# Side-chain swaps in a minibinder against an archaeal MIP18 family-like protein

How does a small protein hold on to a surface that mixes exposed backbone, greasy side chains and negative charge? The site on this target, an archaeal MIP18 family-like domain-containing protein, combines a strand edge, a leucine-rich helix and proline-bearing loops, with glutamates scattered around them. A binder has to cover the nonpolar parts while supplying partners for the polar groups it takes out of water.

Target sequence: MITKKDVVEALSQCKDPELDADIVNLGLIYGINVAEPGDVKITLTMTSAMCPVTSLILADAQLRLESIPNIGKVELELVWDPMWSPDMMSDEIKYRT

Starting binder, 63 residues: QPYRRFTLRIYDANGRLLPAEPRKRGESMRDFVRRQSRFLRANGFQGAESPERFVRYVRAILQ

Every structure and outcome here is computed, with each verdict resting on how a predicted interface is rated and none on an experiment.

At the start, binder residues 5 to 11 pair with the target's backbone from Val74 to Trp80. The binder's first helix lies against the target's helix, and a loop and a second helix reach the neighboring loops. Each variant is made from the best design so far, the incumbent, and compared with it. All swaps are in the binder.

1. What comes of Arg23→Lys/Leu40→Val, in a loop and the first helix? The variant is predicted to bind far worse. In the incumbent, Arg23 has a backbone hydrogen bond with target Gln62 and a salt bridge to Glu66, while Leu40 rests on target Thr54. Both replacements are shorter and may fail to reach, but the variant cannot be placed reliably, and neither swap can be singled out.

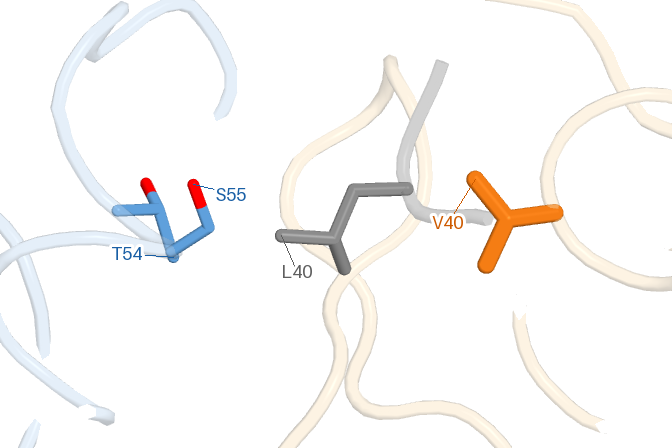
Leu40→Val laid onto the incumbent's pose, with the old side chain in gray, the new one in orange and target Thr54 and Ser55 in blue. Each close-up shows one of several predicted models, with close polar atoms joined by dashes; a bond that most other predictions lack is treated as absent in the text.

2. How does Asp12→Glu/Arg53→Glu, just past the strand and in the second helix, fare? It is computed to be unfavorable. Asp12 only grazes target Trp80, whereas Arg53 forms a salt bridge with target Glu18. The new pose is uncertain, though reversing the charge at 53 would plausibly turn attraction into repulsion.

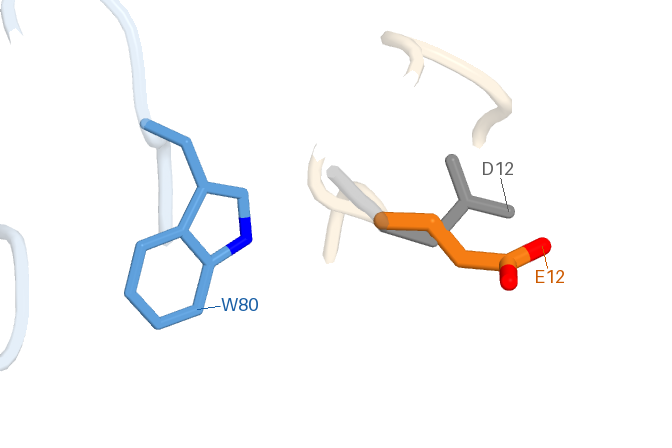
Asp12→Glu beside target Trp80.

3. What does Phe6→Trp do in the binder's strand? Predicted binding is much weaker. Phe6 sits between the target's helix and strand, against Gln62, Glu66, Val74 and Leu76. No dependable pose emerges with tryptophan, whose double ring may be too bulky for that space.

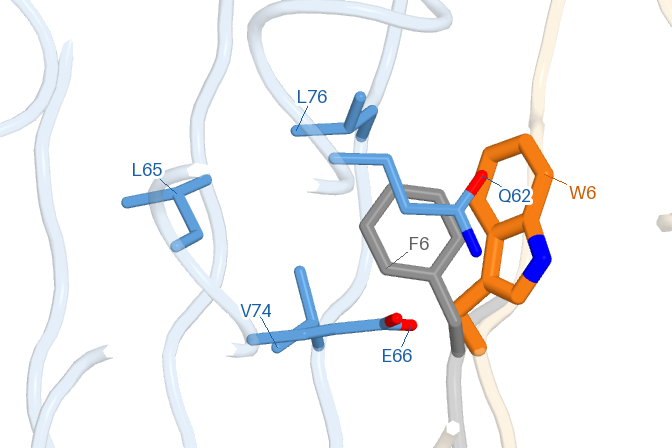
Phe6→Trp among target Gln62, Leu65, Glu66, Val74 and Leu76.

4. What follows from Gln36→Leu/Glu49→Leu, in the first helix and the loop after it? This variant is predicted to bind far more tightly and becomes the incumbent. Gln36 touched target Ser55, and Leu36 reaches Leu58 as well, although binder Leu8 loses its contact there. Glu49 had no steady partner, whereas Leu49 lies against target Val53 and Leu56. Covering more nonpolar surface probably explains the gain, but this comparison cannot divide the credit.

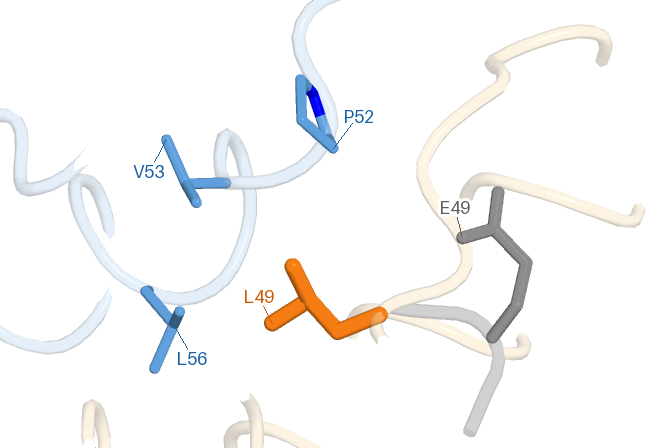
Glu49→Leu with target Pro52, Val53 and Leu56.

5. How does that same loop respond to Phe45→Leu/Ala48→Glu? The pair is computed to be strongly favorable, and both swaps are carried forward. Leu45 keeps the contact with target Trp80, and Glu48 merely brushes target Pro52, where alanine had no lasting contact. The larger change is at binder Gln46, which leaves target Met50 and gains hydrogen bonds to the backbone of Ala49, Pro52 and Thr54. The loop seems to settle into a better fit, outweighing packing lost by binder Phe6 on target Glu66 and by binder Ile10 on target Leu58.

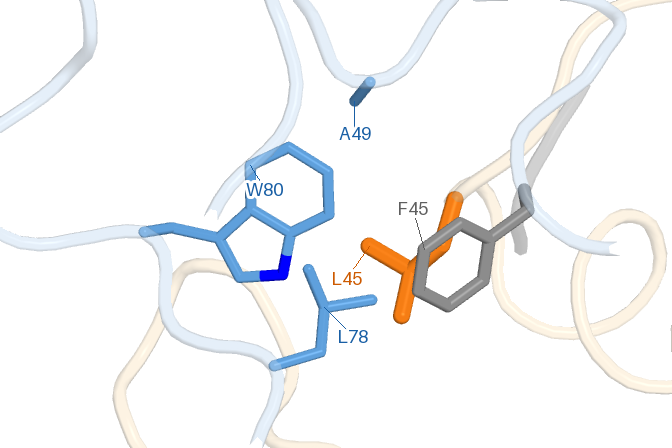
Phe45→Leu near target Ala49, Leu78 and Trp80.

6. What is the effect of Tyr11→Glu at the end of the strand? The design is predicted to bind much worse. Tyr11 lies over target Glu77 and Val79, hydrogen-bonds to Glu77, and makes backbone hydrogen bonds with Leu78 and Trp80. The variant's placement is unreliable, but glutamate would remove the ring's packing surface and probably set one negative charge beside another.

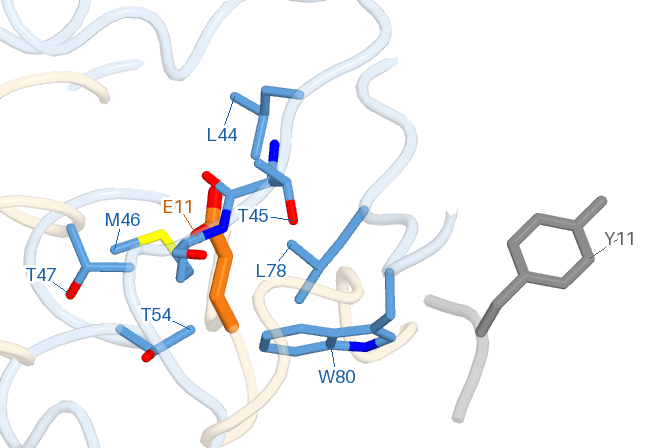
Tyr11→Glu laid onto the incumbent's pose, with target residues including Thr54, Leu78 and Trp80.

7. Where does Arg9→Pro/Ile61→Met, in the strand and second helix, leave the design? It is predicted to bind far more weakly. Arg9 pairs with the backbone of target Leu76 and Leu78 and forms a salt bridge to Glu75, while Ile61 touches target Leu56 and Asp60. Proline lacks a backbone NH and fits strands poorly, making it the likelier cause. Without a trustworthy pose or a separate test, however, methionine cannot be cleared.

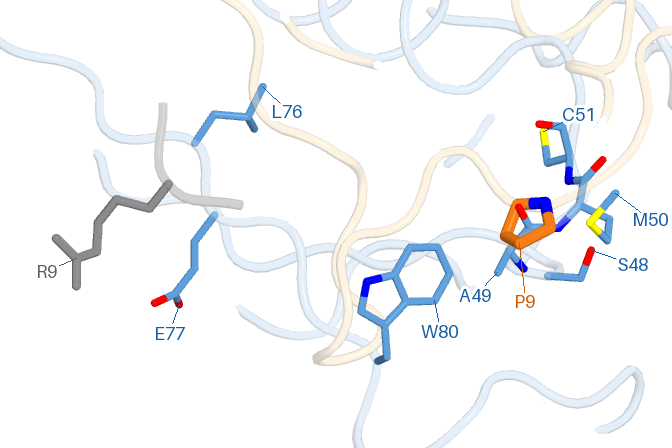
Arg9→Pro laid onto the incumbent's pose, with target residues including Leu76, Glu77 and Trp80.

8. What happens with the adjacent loop swaps Gly44→Trp/Leu45→Ala? They are computed to be highly unfavorable. Gly44 hardly met target Ala49, and Trp44 now presses on both Ala49 and Trp80, but Ala45 loses leucine's hold on Trp80. The binder shifts: its Leu40 leaves target Ser55, and its Gln46 loses hydrogen bonds to target Ala49 and Pro52. The added ring apparently cannot make up for the disturbed loop.

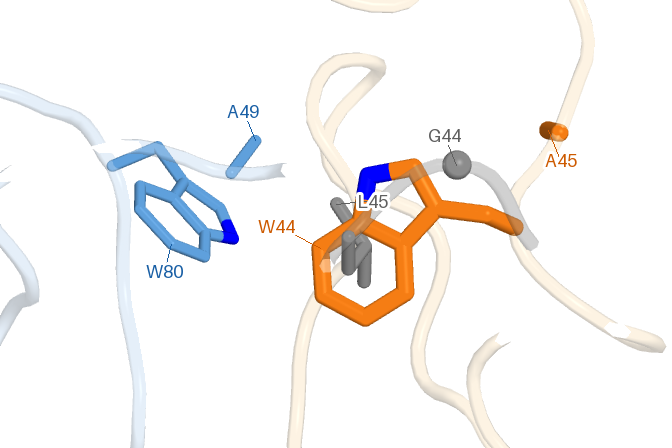
Gly44→Trp/Leu45→Ala beside target Ala49 and Trp80.

9. How does Phe6→Ile in the strand compare? Predicted binding is about the same, so the incumbent stays. Isoleucine keeps the contacts with target Gln62 and Val74 and trades Leu76 for Glu66. An aromatic ring therefore seems dispensable, which fits the idea that tryptophan's difficulty is its size.

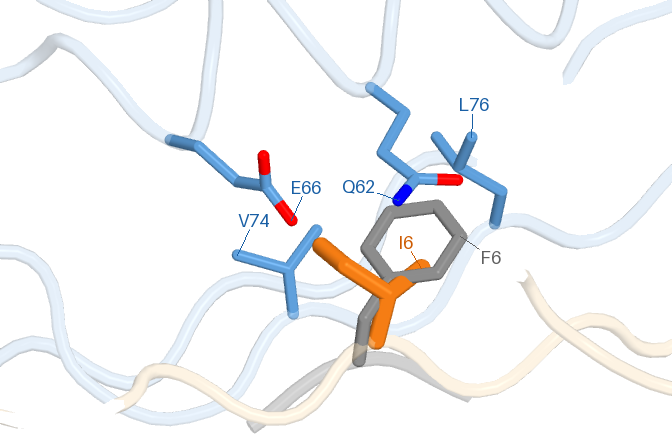
Phe6→Ile among target Gln62, Glu66, Val74 and Leu76.

10. What does Leu36→Gln, restoring the starting residue in the first helix, change? The swap is computed to be roughly neutral, and Leu36 is retained. Glutamine only skims target Ser55, where leucine packed against Ser55 and Leu58. Binder Val33 gains a backbone hydrogen bond to Ser55, and binder Tyr11 slips off target Val79. This suggests that Leu49 supplied most of the gain in variant 4, although the loop has changed since then.

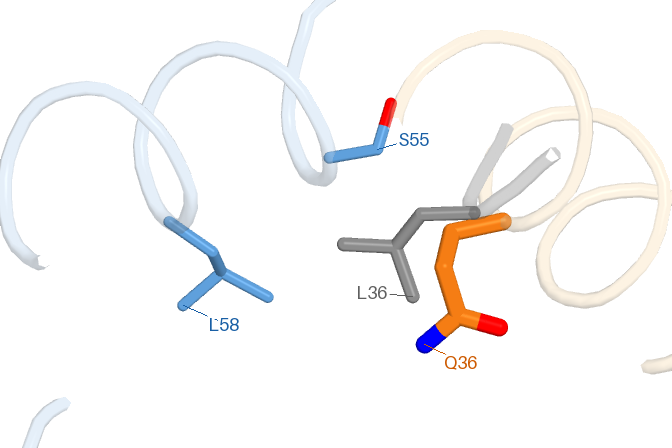
Leu36→Gln with target Ser55 and Leu58.

11. What results from Arg5→Glu/Arg53→Tyr, just before the strand and in the second helix? The variant is predicted to bind worse. Glu5 keeps the backbone hydrogen bond with target Val74 and adds contact with Lys73. Tyr53 leans on target Pro17 and Glu18 but cannot form arginine's salt bridge, and binder Leu49 moves from target Pro52 and Val53 to Leu56. The lost charge pair is a reasonable suspect, as in variant 2, though neither swap is isolated.

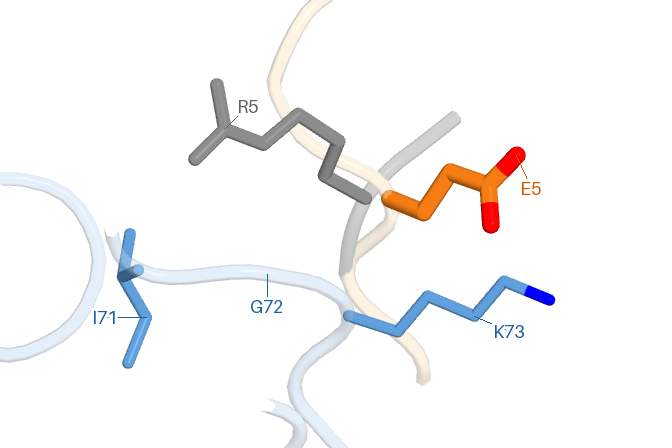
Arg5→Glu near target Ile71, Gly72 and Lys73.

12. How does Phe6→Met/Gln46→Arg, in the strand and the loop between the helices, turn out? Weaker binding is predicted. Met6 keeps phenylalanine's contacts and adds target Glu66. Arg46 retains only packing against target Pro52, giving up glutamine's hydrogen bonds to Ala49, Pro52, Thr54 and Ser55, and binder Gly47 loses its backbone bond to target Cys51. The contacts point to position 46, where a neutral amide that both donates and accepts hydrogen bonds probably suits the target's exposed backbone.

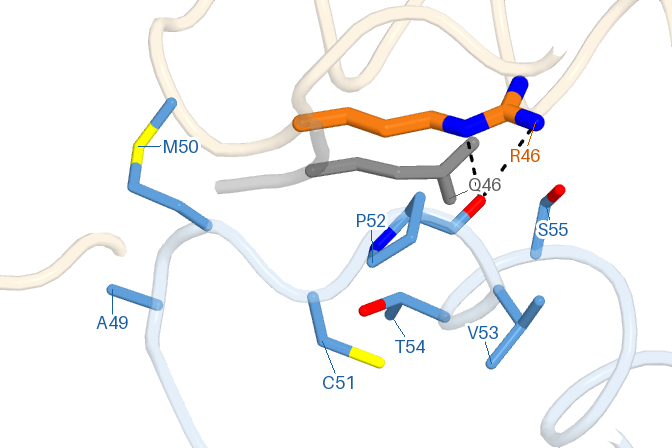
Gln46→Arg alongside the target segment from Ala49 to Ser55.

13. What does Arg5→Asn do just ahead of the strand? It is predicted to bind better, and this variant takes over as incumbent. Asn5 preserves the backbone bond with target Val74 and now lies against Lys73, while binder Phe6 regains target Glu66. Removing a positive charge near a lysine may help. Glutamate made the same contacts in variant 11, where the second swap could have masked a benefit.

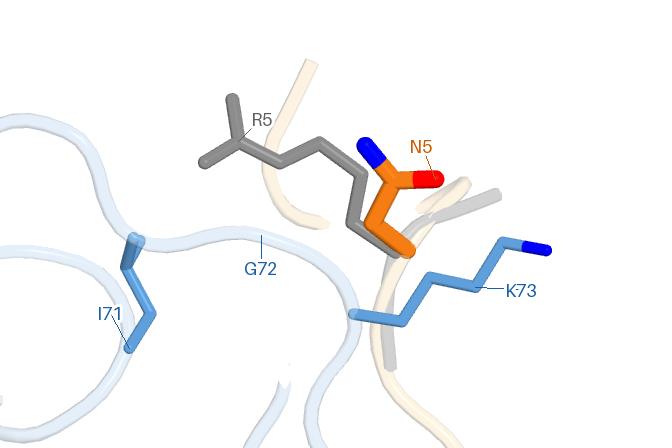
Arg5→Asn near target Ile71, Gly72 and Lys73.

14. How does the second helix take Tyr57→Phe/Ile61→Val? The combination is computed to be very unfavorable. Lacking the hydroxyl, Phe57 loses the hydrogen bond to target Glu18, and it also leaves Leu56. Val61 still touches target Leu56 and Asp60 and adds Pro17. Binder Leu62 gains packing too, but Arg23 loses target Gln62 and Leu49 loses target Val53. The missing hydroxyl may matter most, though the smaller valine could contribute.

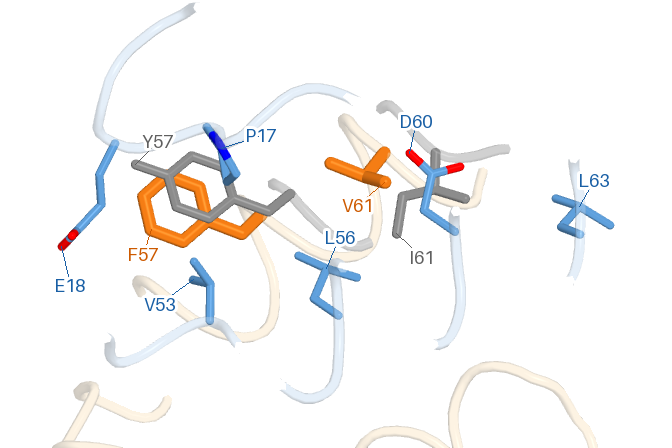
Tyr57→Phe/Ile61→Val with target Pro17, Glu18, Val53, Leu56 and Asp60.

15. And Ile61→Leu alone, near the end of that helix? Predicted binding is essentially unchanged, and the incumbent keeps isoleucine. Both side chains rest against target Leu56 and Asp60, so this spot seems to accept either branching pattern at the same size.

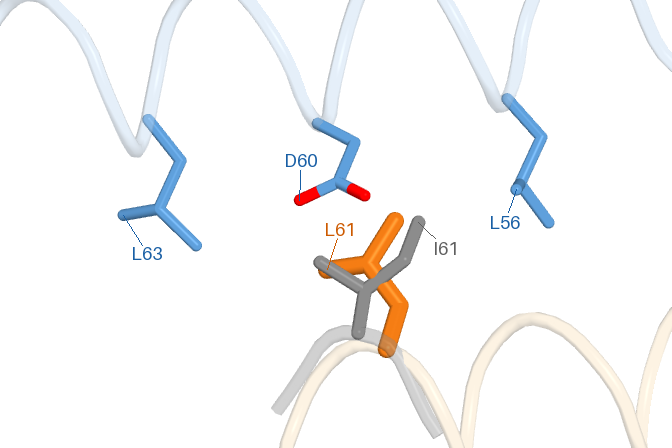
Ile61→Leu beside target Leu56, Asp60 and Leu63.

16. What comes of Gly47→Val in the loop between the helices? The variant is predicted to bind about as well and is not carried forward. Glycine's backbone hydrogen bonds with target Met50 and Cys51 give way to valine's packing against Met50 and Pro52, and binder Tyr3 picks up target Glu66. The gains and losses appear to cancel.

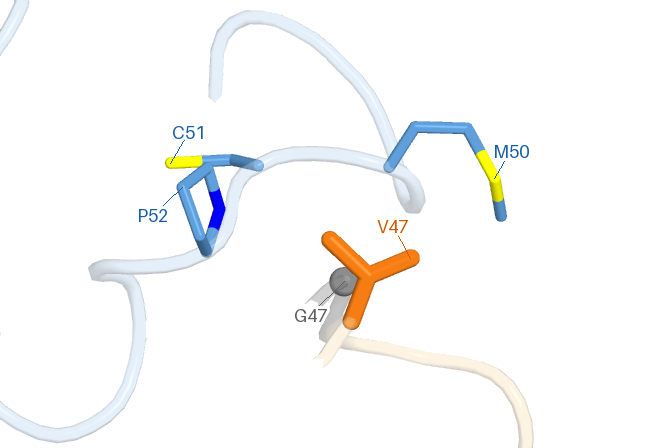
Gly47→Val with target Met50, Cys51 and Pro52.

17. What about Gly47→Val/Arg53→Thr, joining that loop swap to one in the second helix? Together they are computed to be unfavorable. Val47 makes the same trade as before, while Thr53 has no steady contact to replace the salt bridge to target Glu18. Binder Phe6 also loses target Leu65 and Glu66, and Arg23 its bond to target Gln62. Since valine alone was neutral, the loss of Arg53 is the likely cause.

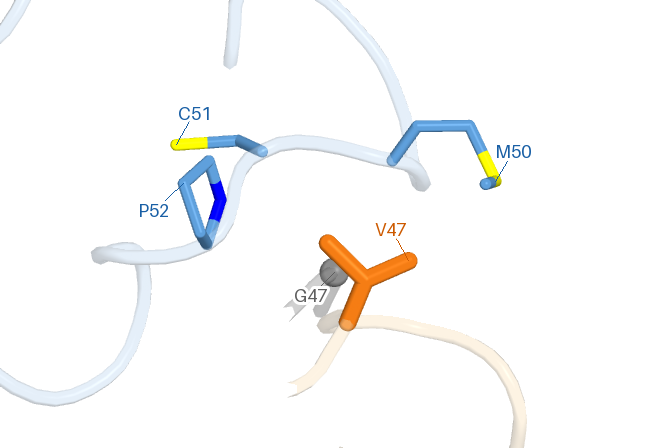
Gly47→Val in the double variant, with target Met50, Cys51 and Pro52.

The best design overall is variant 13, which carries Arg5→Asn/Gln36→Leu/Phe45→Leu/Ala48→Glu/Glu49→Leu. It is predicted to bind far better than the start, and its interface is modelled with confidence.

Final sequence: QPYRNFTLRIYDANGRLLPAEPRKRGESMRDFVRRLSRFLRANGLQGELSPERFVRYVRAILQ

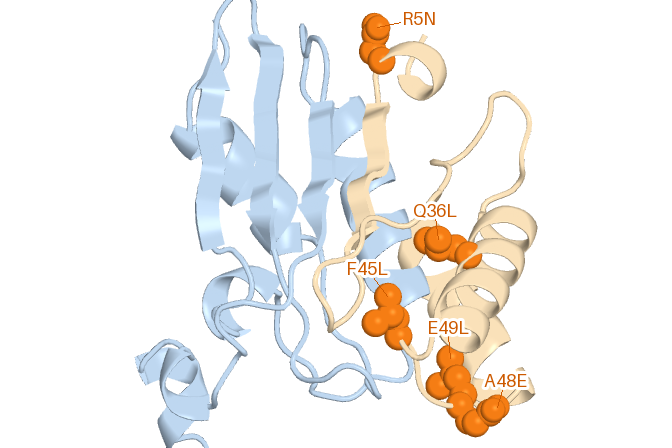
The whole final complex, with the target in pale blue, the binder in pale orange and side chains that differ from the start as orange spheres.

The predictions favor a binder whose strand pairs without interruption along target Val74 to Trp80. On that strand they favor phenylalanine or isoleucine at 6, arginine at 9 beside target Glu75, and tyrosine at 11 over target Glu77 and Val79. Just ahead of it, neutral asparagine at 5 is preferred to arginine next to target Lys73.

In the loop between the binder's helices, they favor Leu45 against target Trp80, introduced together with Glu48, along with Gln46 bonded to the target's backbone and Leu49 covering target Pro52 and Val53. On the second helix, Arg53 and Tyr57 offer target Glu18 a positive charge and a hydroxyl. There is some latitude at binder positions 36 (leucine or glutamine), 47 (glycine or valine) and 61 (isoleucine or leucine).

The predictions argue most directly against tryptophan at 6 and glutamate at 11, and consistently against replacing Arg53. On the less certain evidence of paired swaps, they also discourage proline in the strand, shortening residues 23 and 40, moving bulk from 45 to 44, arginine at 46, and trimming Tyr57 and Ile61 together.